Student: How does a binder grip a surface where greasy side chains lie among lysines, arginines, histidines and acids? That is the problem at this site on a DUF3861 domain-containing protein from Alphaproteobacteria.

The target: MASGYTYEISLKLVRARDGSVPTDPASLTFEHVSHDDILGIVERMRNGSGLDSNASAAVAVGTKLLGEVMIREKKNPLFDPLRAGLHEFIASLKQKTAT

The starting antibody Fv: VH: EVQLVESGGGLVQPGGSLRLSCAASGFTLSDSDMNWVRQAPGKGLEWVGEIQDKILEGTTHYAESVKGRFTISRDDSKNSLYLQMNSLKTEDTAVYYCARILSPLIWDVDPGNEPQPWGQGTTVTVSS VL: DIVMTQTPLSLSVTPGQPASISCKSSQSHGGGPVVVIVNWVLQKPGQSPQRLIYEISNRASGVPDRFSGSGSGTDFTLKISRVEAEDVGVYYCMQNLVDLTFGQGTKLEIK

Predicted structure:
């Protein structure tokens, strides 16, 4: 039986645009099921992408979260402008970060 | 060895029904997206529909030409894929293949190294 | 819907000579070009289809290096540098970003 990687994704505001630190910070938490080990992808990106550590993590997490939605929403025209481009980008990243 | 074997083809009259089977061996069928593709006599390949893997909860998609008439299903305990065809038309006459086709957006799957077999096909003839 | 258009639909080639097959992608119903990622499939006489090229230019396992794929955006090409007798069959381009869509096929024969 195939199983995916289940993640809890959290986004917490730590500093507002005006520089203030919120006393009751807004946050979002949701579950995400991935075909791939996203944390492993972050590590590969940090080692091979040429981006700094935070940018590597952001690109890895961002592309995987978006990509999994696009796999699930295969027929949804919302994603039509991005499908070929994201596919090419991920293929390039896989090749660049292979060792 | 990774293998797909279709069965259940035959002769049927227009308006009739037929159920095709595709037995998988050498891999767990629910781990991948599975497709039905058909080929009318002397014609090219035409996609019929898909069922997505278990992570995607077996969501199905169909070509417009068969939508509402054909249903794809999977039985994990038998490692088998099915195509239920209803309200058959003469235009549905074809060899029907099942095929494993992997998504390139999955990072840990290397499409160059993972088998993506096609079955041998089973023939459906819709004739009055 | 995406339409994959192959040219030529038929090729007759002297053994040892090169062959080239074009594939273009567009929207159905008179729509313009649409960007895809192309794969190539070969169906030899009496056989099931088999994968040749995936993701534009990568040869599938066991495919000889005389086969090459190229292209980008909406225009793609399959080349065979020197055709051999075993290369006869029907070649299809296809895309799998959304649903599967196949070209009409190009039948390759030995002259």
């Amino acid at each position: 039986m195939a199983s995916g990687y289940t993640y809890e994704i959290s986004l917490k505001l730590v500093r507002a645009r005006d520089g203030s630190v919120p006393t009751d910070p807004a946050s979002l938490t949701f579950e995400h099921v991935s075909h791939d080990d996203i944390l492993g992808i972050v590590e590969r990106m940090r080692n091979g992408s040429g981006l700094d550590s935070n940018a590597s993590a952001a690109v890895a997490v961002g592309t995987k979260l978006l990509g999994e939605v696009m796999i699930r929403e295969k027929k949804n025209p919302l994603f039509d402008p991005l499908r070929a481009g994201l596919h090419e980008f991920i293929a390039s990243l896989k090749q660049k970060t292979a060792t | 060895e990774v293998q797909l074997v279709e069965s259940g083809g035959g002769l049927v009259q227009p308006g009739g029904s037929l159920r095709l089977s595709c037995a998988a061996s050498g891999f767990t069928l629910s781990d991948s997206d599975m497709n039905w593709v058909r080929q009318a006599p002397g014609k090219g390949l035409e996609w019929v529909g898909e069922i997505q893997d278990k992570i995607l909860e077996g969501t199905t998609h169909y070509a417009e030409s068969v939508k509402g008439r054909f249903t794809i299903s999977r039985d994990d305990s038998k490692n088998s894929l099915y195509l239920q065809m209803n309200s058959l038309k003469t235009e549905d006459t074809a060899v029907y293949y099942c095929a494993r086709i992997l998504s390139p957006l999955i990072w840990d799957v290397d499409p160059g190294n993972e088998p993506q077999p096609w079955g041998q096909g089973t023939t459906v003839t819709v004739s009055s | 819907d995406i339409v994959m258009t192959q040219t030529p639909l038929s090729l007759s080639v002297t053994p040892g000579q090169p062959a080239s097959i074009s594939c273009k992608s567009s929207q159905s119903h008179g729509g313009g070009p649409v960007v895809v990622i192309v794969n190539w499939v070969l169906q030899k006489p009496g056989q099931s289809p088999q994968r040749l090229i995936y993701e534009i230019s990568n040869r599938a396992s066991g495919v000889p290096d005389r086969f090459s794929g190229s292209g980008s955006g909406t225009d793609f090409t399959l080349k065979i540098s020197r055709v051999e007798a075993e290369d006869v069959g029907v070649y299809y381009c296809m895309q799998n970003l959304v649903d599967l869509t196949f070209g009409q096929g190009t039948k390759l024969e030995i002259k």

Tutor: It must cover the nonpolar patches while accommodating the charges. Every structure and binding outcome here is computed, not measured. H: and L: mark the antibody's heavy and light chains, unprefixed residues are the target's, and numbering is sequential along each chain. The template is the best design so far.

Student: H:Trp107 in CDR-H3 contacts Asp36, Ile41, Lys64, Ile90, Leu93 and Lys94. True or false: H:W107Y weakens predicted binding.

Tutor: False; it barely shifts, so the template stays. Tyrosine loses Lys64 and Ile90 but reaches Arg44 and hydrogen-bonds to Thr97 and the Leu93 backbone, apparently an even trade.

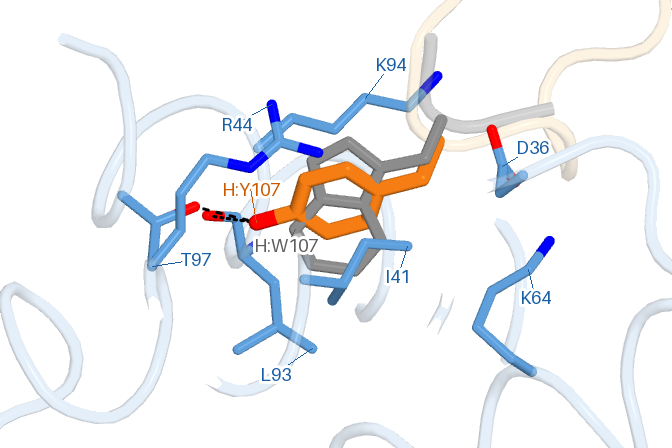
H:W107Y near Ile41, Leu93 and Thr97, with the old side chain gray, the new orange and target residues blue. Dashes in these pictures mark polar contacts in a single prediction; only those that persist from model to model count as bonds in the text.

Student: Neighboring H:Ile106 rests against His35. Does binding survive H:I106K intact?

Tutor: Yes, it is predicted to hold level, and isoleucine stays. Lysine adds a backbone hydrogen bond to Lys94 and still meets His35, perhaps through its hydrocarbon stem.

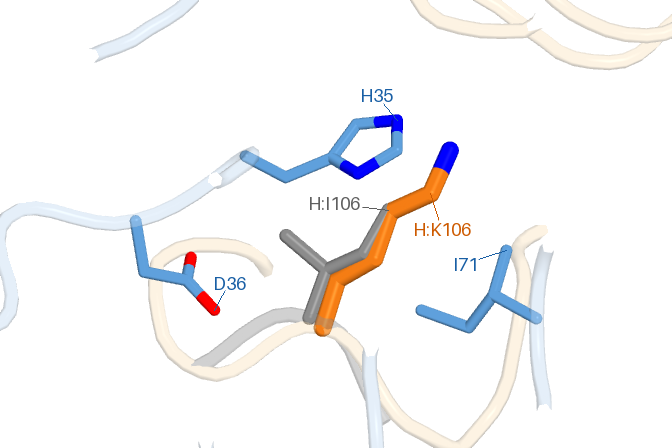
H:I106K beside His35, Asp36 and Ile71.

Student: H:Ser103, in the same loop, only grazes Ile71. Should I prioritize H:S103N?

Tutor: Yes, predicted binding rises, making this the template. Asparagine settles against Ile71, so its extra reach may help.

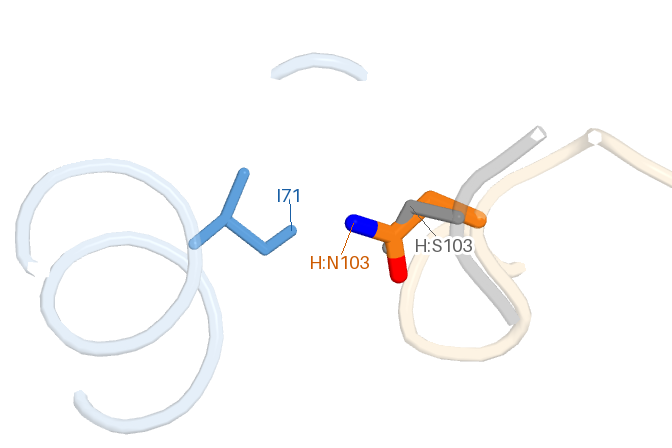
H:S103N beside Ile71.

Student: H:Asp53 in CDR-H2 hydrogen-bonds to His35, which H:Ile106 also touches. Is H:D53I + H:I106V going to bind worse?

Tutor: Yes, far worse in the prediction. Both replacements touch His35, but the hydrogen bond disappears, and neighboring CDR-H2 residues lose contacts with His35 and Ile71. Removing the histidine's polar partner is a plausible cause, though neither edit is isolated.

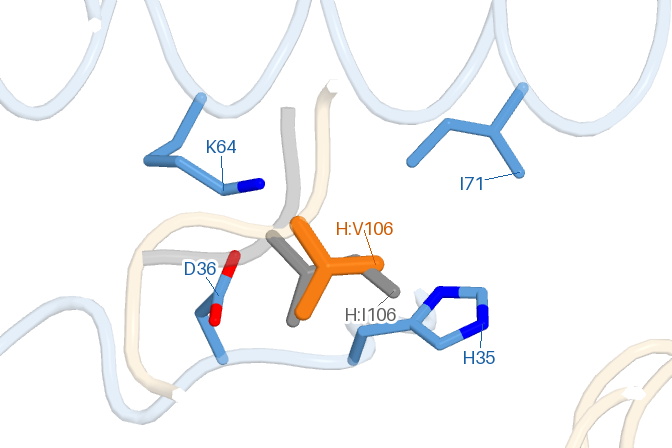
H:I106V with His35, Asp36, Lys64 and Ile71.

Student: In CDR-L3, L:Leu97 lies against Ala84 and His87, and the L:Val98 backbone hydrogen-bonds to Lys74. Does L:L97Y + L:V98I make the binder stickier?

Tutor: No, about equally sticky as modelled, so neither is kept. Tyrosine gains Arg83 and a hydrogen bond to His87, while isoleucine loses the Lys74 bond. These changes may cancel.

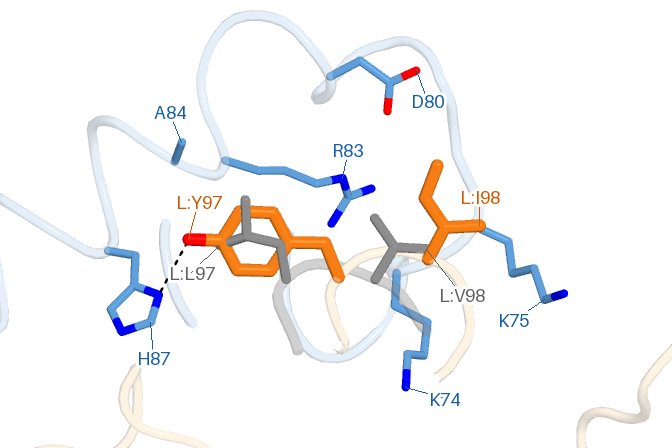
L:L97Y + L:V98I near Lys74, Arg83, Ala84 and His87.

Student: L:Glu55 in CDR-L2 just brushes His87 and Ala91. True or false: L:E55T makes a weaker binder.

Tutor: False; predicted binding hardly moves, and glutamate stays. Threonine skims the same residues, suggesting that little depends on this side chain.

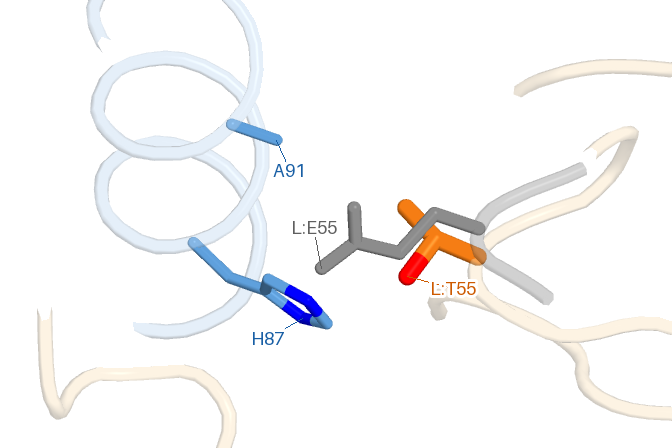
L:E55T beside His87 and Ala91.

Student: Neither H:Gln116 in CDR-H3 nor L:Ile56 in CDR-L2 has a lasting target contact. Does binding survive H:Q116E + L:I56N?

Tutor: Yes, and it is predicted to improve, so both enter the template. H:Glu116 makes no consistent contact, L:Asn56 only grazes Glu88, and elsewhere L:Asp99 regains packing against Lys75. The contacts don't clearly explain the gain or assign it to either edit.

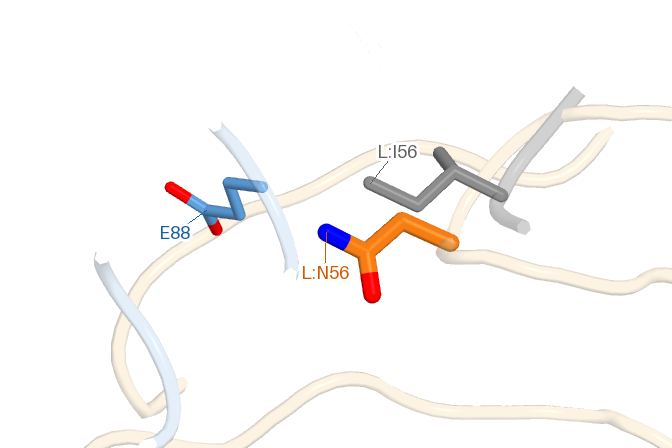
L:I56N near Glu88.

Student: H:Asn103 now only brushes Ile71 and His87, while H:Ile106 contacts His35 and Lys94. Should I prioritize H:N103Y + H:I106K?

Tutor: No, predicted binding falls. Tyrosine presses against Ile71 and Lys74, and L:Val98 loses its bond to Lys74. H:I106K alone is neutral in an earlier round, so I suspect tyrosine's bulk, though that template differs.

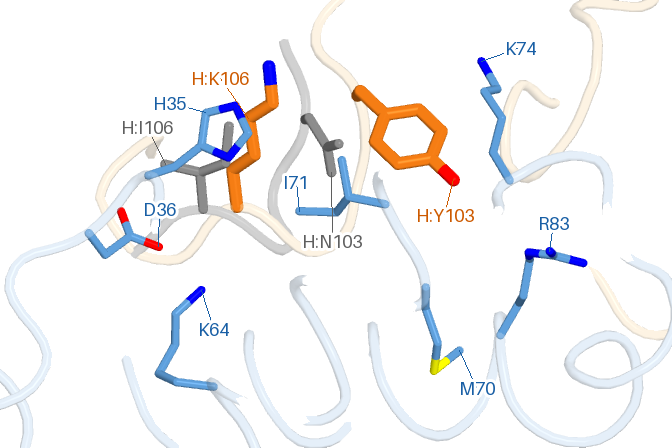
H:N103Y + H:I106K near His35, Ile71 and Lys74.

Student: Back to L:Leu97, against Ala84 and His87. Is L:L97W going to bind worse?

Tutor: No, about equally by prediction, and leucine stays. Tryptophan exchanges those partners for Arg83. Together with tyrosine, it suggests that rings fit here without adding much.

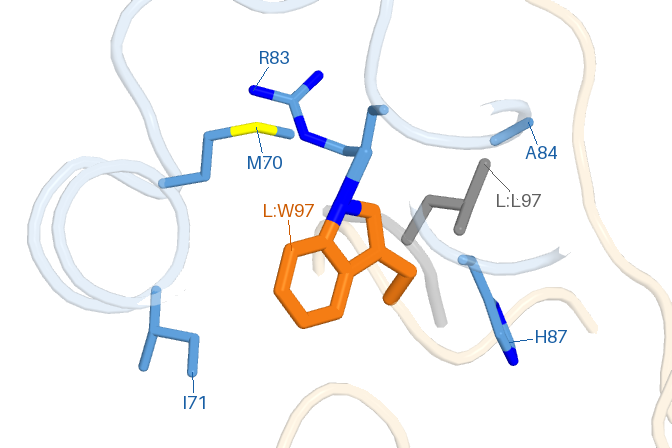
L:L97W beside Arg83, Ala84 and His87.

Student: H:Leu105 nestles among Ile71, Leu86, His87 and Ile90, with H:Ile106 on His35. Does H:L105S + H:I106Q make the binder stickier?

Tutor: No, it is predicted to be less sticky. Glutamine preserves isoleucine's contacts, but serine retains only Ile71. A small polar residue probably leaves this greasy patch poorly covered, although the edits aren't separated.

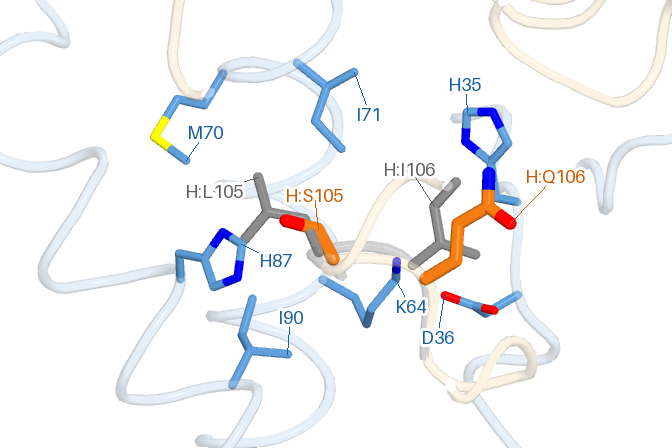
H:L105S + H:I106Q among His35, Ile71, His87 and Ile90.

Student: Near H:Ile106 and its partner His35, H:Asp108 makes a backbone hydrogen bond to Asp36, despite their like charges. True or false: H:I106D + H:D108A weakens binding.

Tutor: True, and the predicted loss is large. Alanine keeps the backbone bond, but H:Asp106 loses His35 and sits close to Asp36. Repulsion and lost packing could explain it, though alanine may contribute.

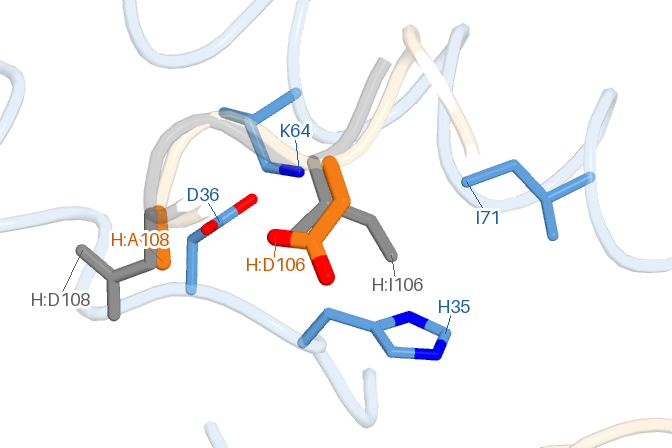
H:I106D + H:D108A near His35, Asp36 and Lys64.

Student: H:Glu50 in CDR-H2 lies against Lys74, forming a salt bridge. Does binding survive H:E50D intact?

Tutor: Yes, intact in the model, and the template is unchanged. The shorter acid loses the packing but keeps the bridge, so charge may matter more than length.

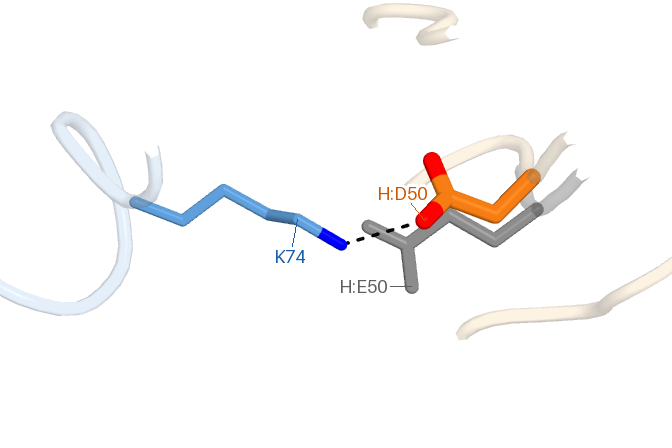
H:E50D beside Lys74.

Student: H:Asp31 in CDR-H1 has no regular partner on the target. Should I prioritize H:D31Q?

Tutor: No particular reason; predicted binding is about the same, so aspartate stays. Glutamine merely skims Ala2, probably too peripheral to matter.

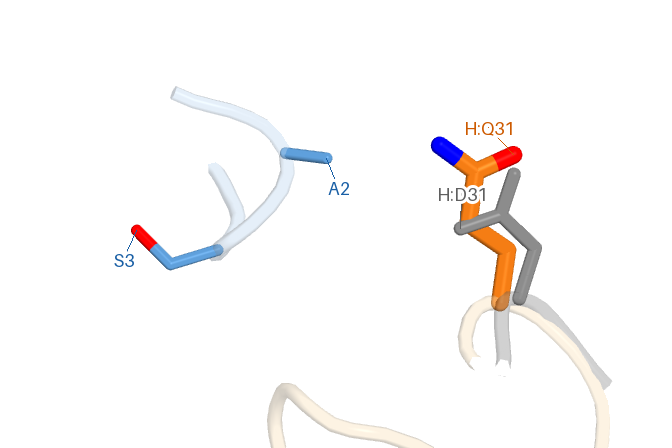
H:D31Q near Ala2 and Ser3.

Student: H:Gln52 in CDR-H2 lightly touches Ile71 and Lys74 in this template. Is H:Q52R going to bind worse?

Tutor: No, it is predicted to bind better and becomes the template. Arginine hydrogen-bonds to the Ile71 backbone and lies along Lys74, while L:Leu97 and L:Val98 gain Arg83. A long hydrogen-bond donor plausibly reaches that backbone more easily, despite the nearby positive charge.

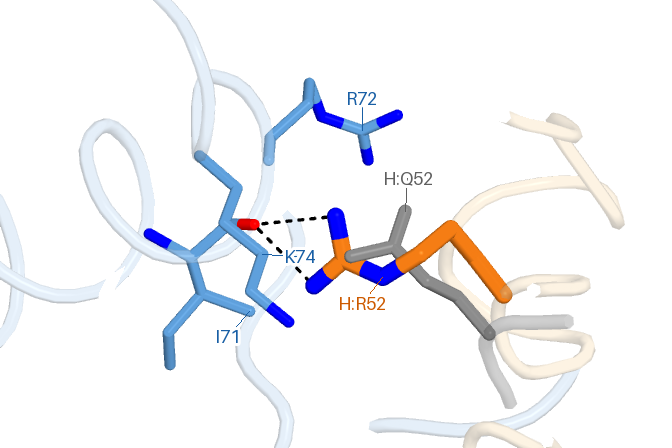
H:Q52R with Ile71, Arg72 and Lys74.

Student: H:Leu105 still covers Ile71, Leu86, His87 and Ile90. Does H:L105W make the binder stickier?

Tutor: No, about equally sticky in the prediction, so leucine stays. Tryptophan keeps those partners and adds Met70 and Arg83, but CDR-L3 loses some packing against His87 and Lys75. Leucine may already cover the patch well enough.

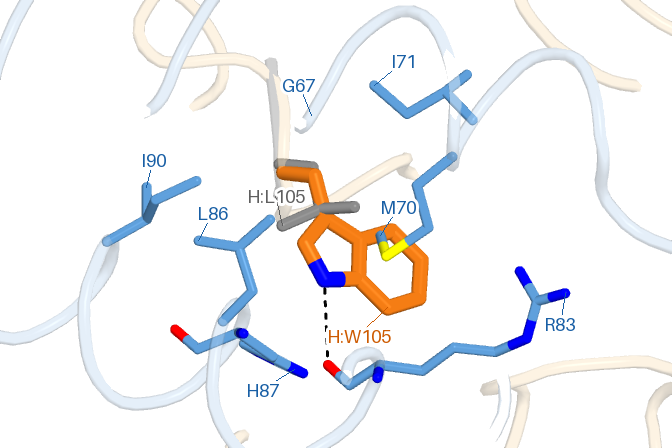
H:L105W among Met70, Ile71, Arg83, Leu86, His87 and Ile90.

Student: H:Arg52 holds the Ile71 backbone and touches Lys74, to which L:Asn96 in CDR-L3 hydrogen-bonds. True or false: H:R52Y + L:N96Q weakens binding.

Tutor: True, predicted binding weakens. Tyrosine preserves arginine's contacts, but glutamine lets go of Lys74, and H:Ile55 loses its backbone bond to Arg72. Either edit could be disturbing this polar network.

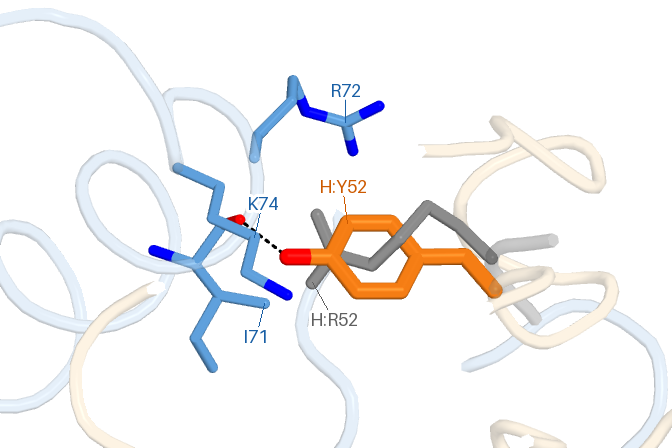
H:R52Y with Ile71, Arg72 and Lys74.

Student: Which design comes out best overall?

Tutor: The one carrying H:Q52R + H:S103N + H:Q116E + L:I56N. It is predicted to bind far better than the start, with a confidently modelled interface.

Its sequence: VH: EVQLVESGGGLVQPGGSLRLSCAASGFTLSDSDMNWVRQAPGKGLEWVGEIRDKILEGTTHYAESVKGRFTISRDDSKNSLYLQMNSLKTEDTAVYYCARILNPLIWDVDPGNEPEPWGQGTTVTVSS VL: DIVMTQTPLSLSVTPGQPASISCKSSQSHGGGPVVVIVNWVLQKPGQSPQRLIYENSNRASGVPDRFSGSGSGTDFTLKISRVEAEDVGVYYCMQNLVDLTFGQGTKLEIK

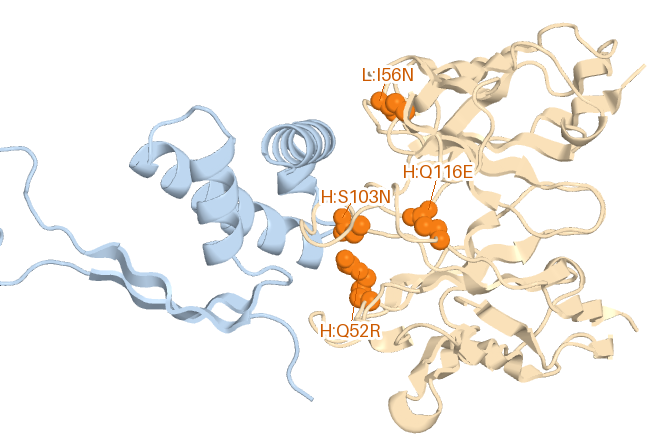
The final complex, with the target pale blue, the binder pale orange and side chains that differ from the start as orange spheres.

Student: So what does this target want from a binder?

Tutor: The predictions favor a hydrophobic CDR-H3 core: leucine or tryptophan at H:105 over Ile71, Leu86 and Ile90, and an aromatic at H:107 against Ile41, Leu93 and Lys94. Isoleucine or lysine serves at H:106 beside His35, asparagine is preferred at H:103, and the loop's backbone bonds to Asp36 and Lys94.

Around that core, they favor well-placed polar partners: H:Arg52 for the Ile71 backbone, probably H:Asp53 for His35, and an acid at H:50 with L:Asn96 for Lys74. H:Glu116 and L:Asn56 are supported only as a pair.

Extra bulk at H:105 or L:97 brings no predicted gain. The warnings come from paired edits and so are less certain: avoid an acid at H:106 near Asp36, a small polar residue at H:105, a bulky ring at H:103, and changes that strip hydrogen bonds from His35 or Lys74.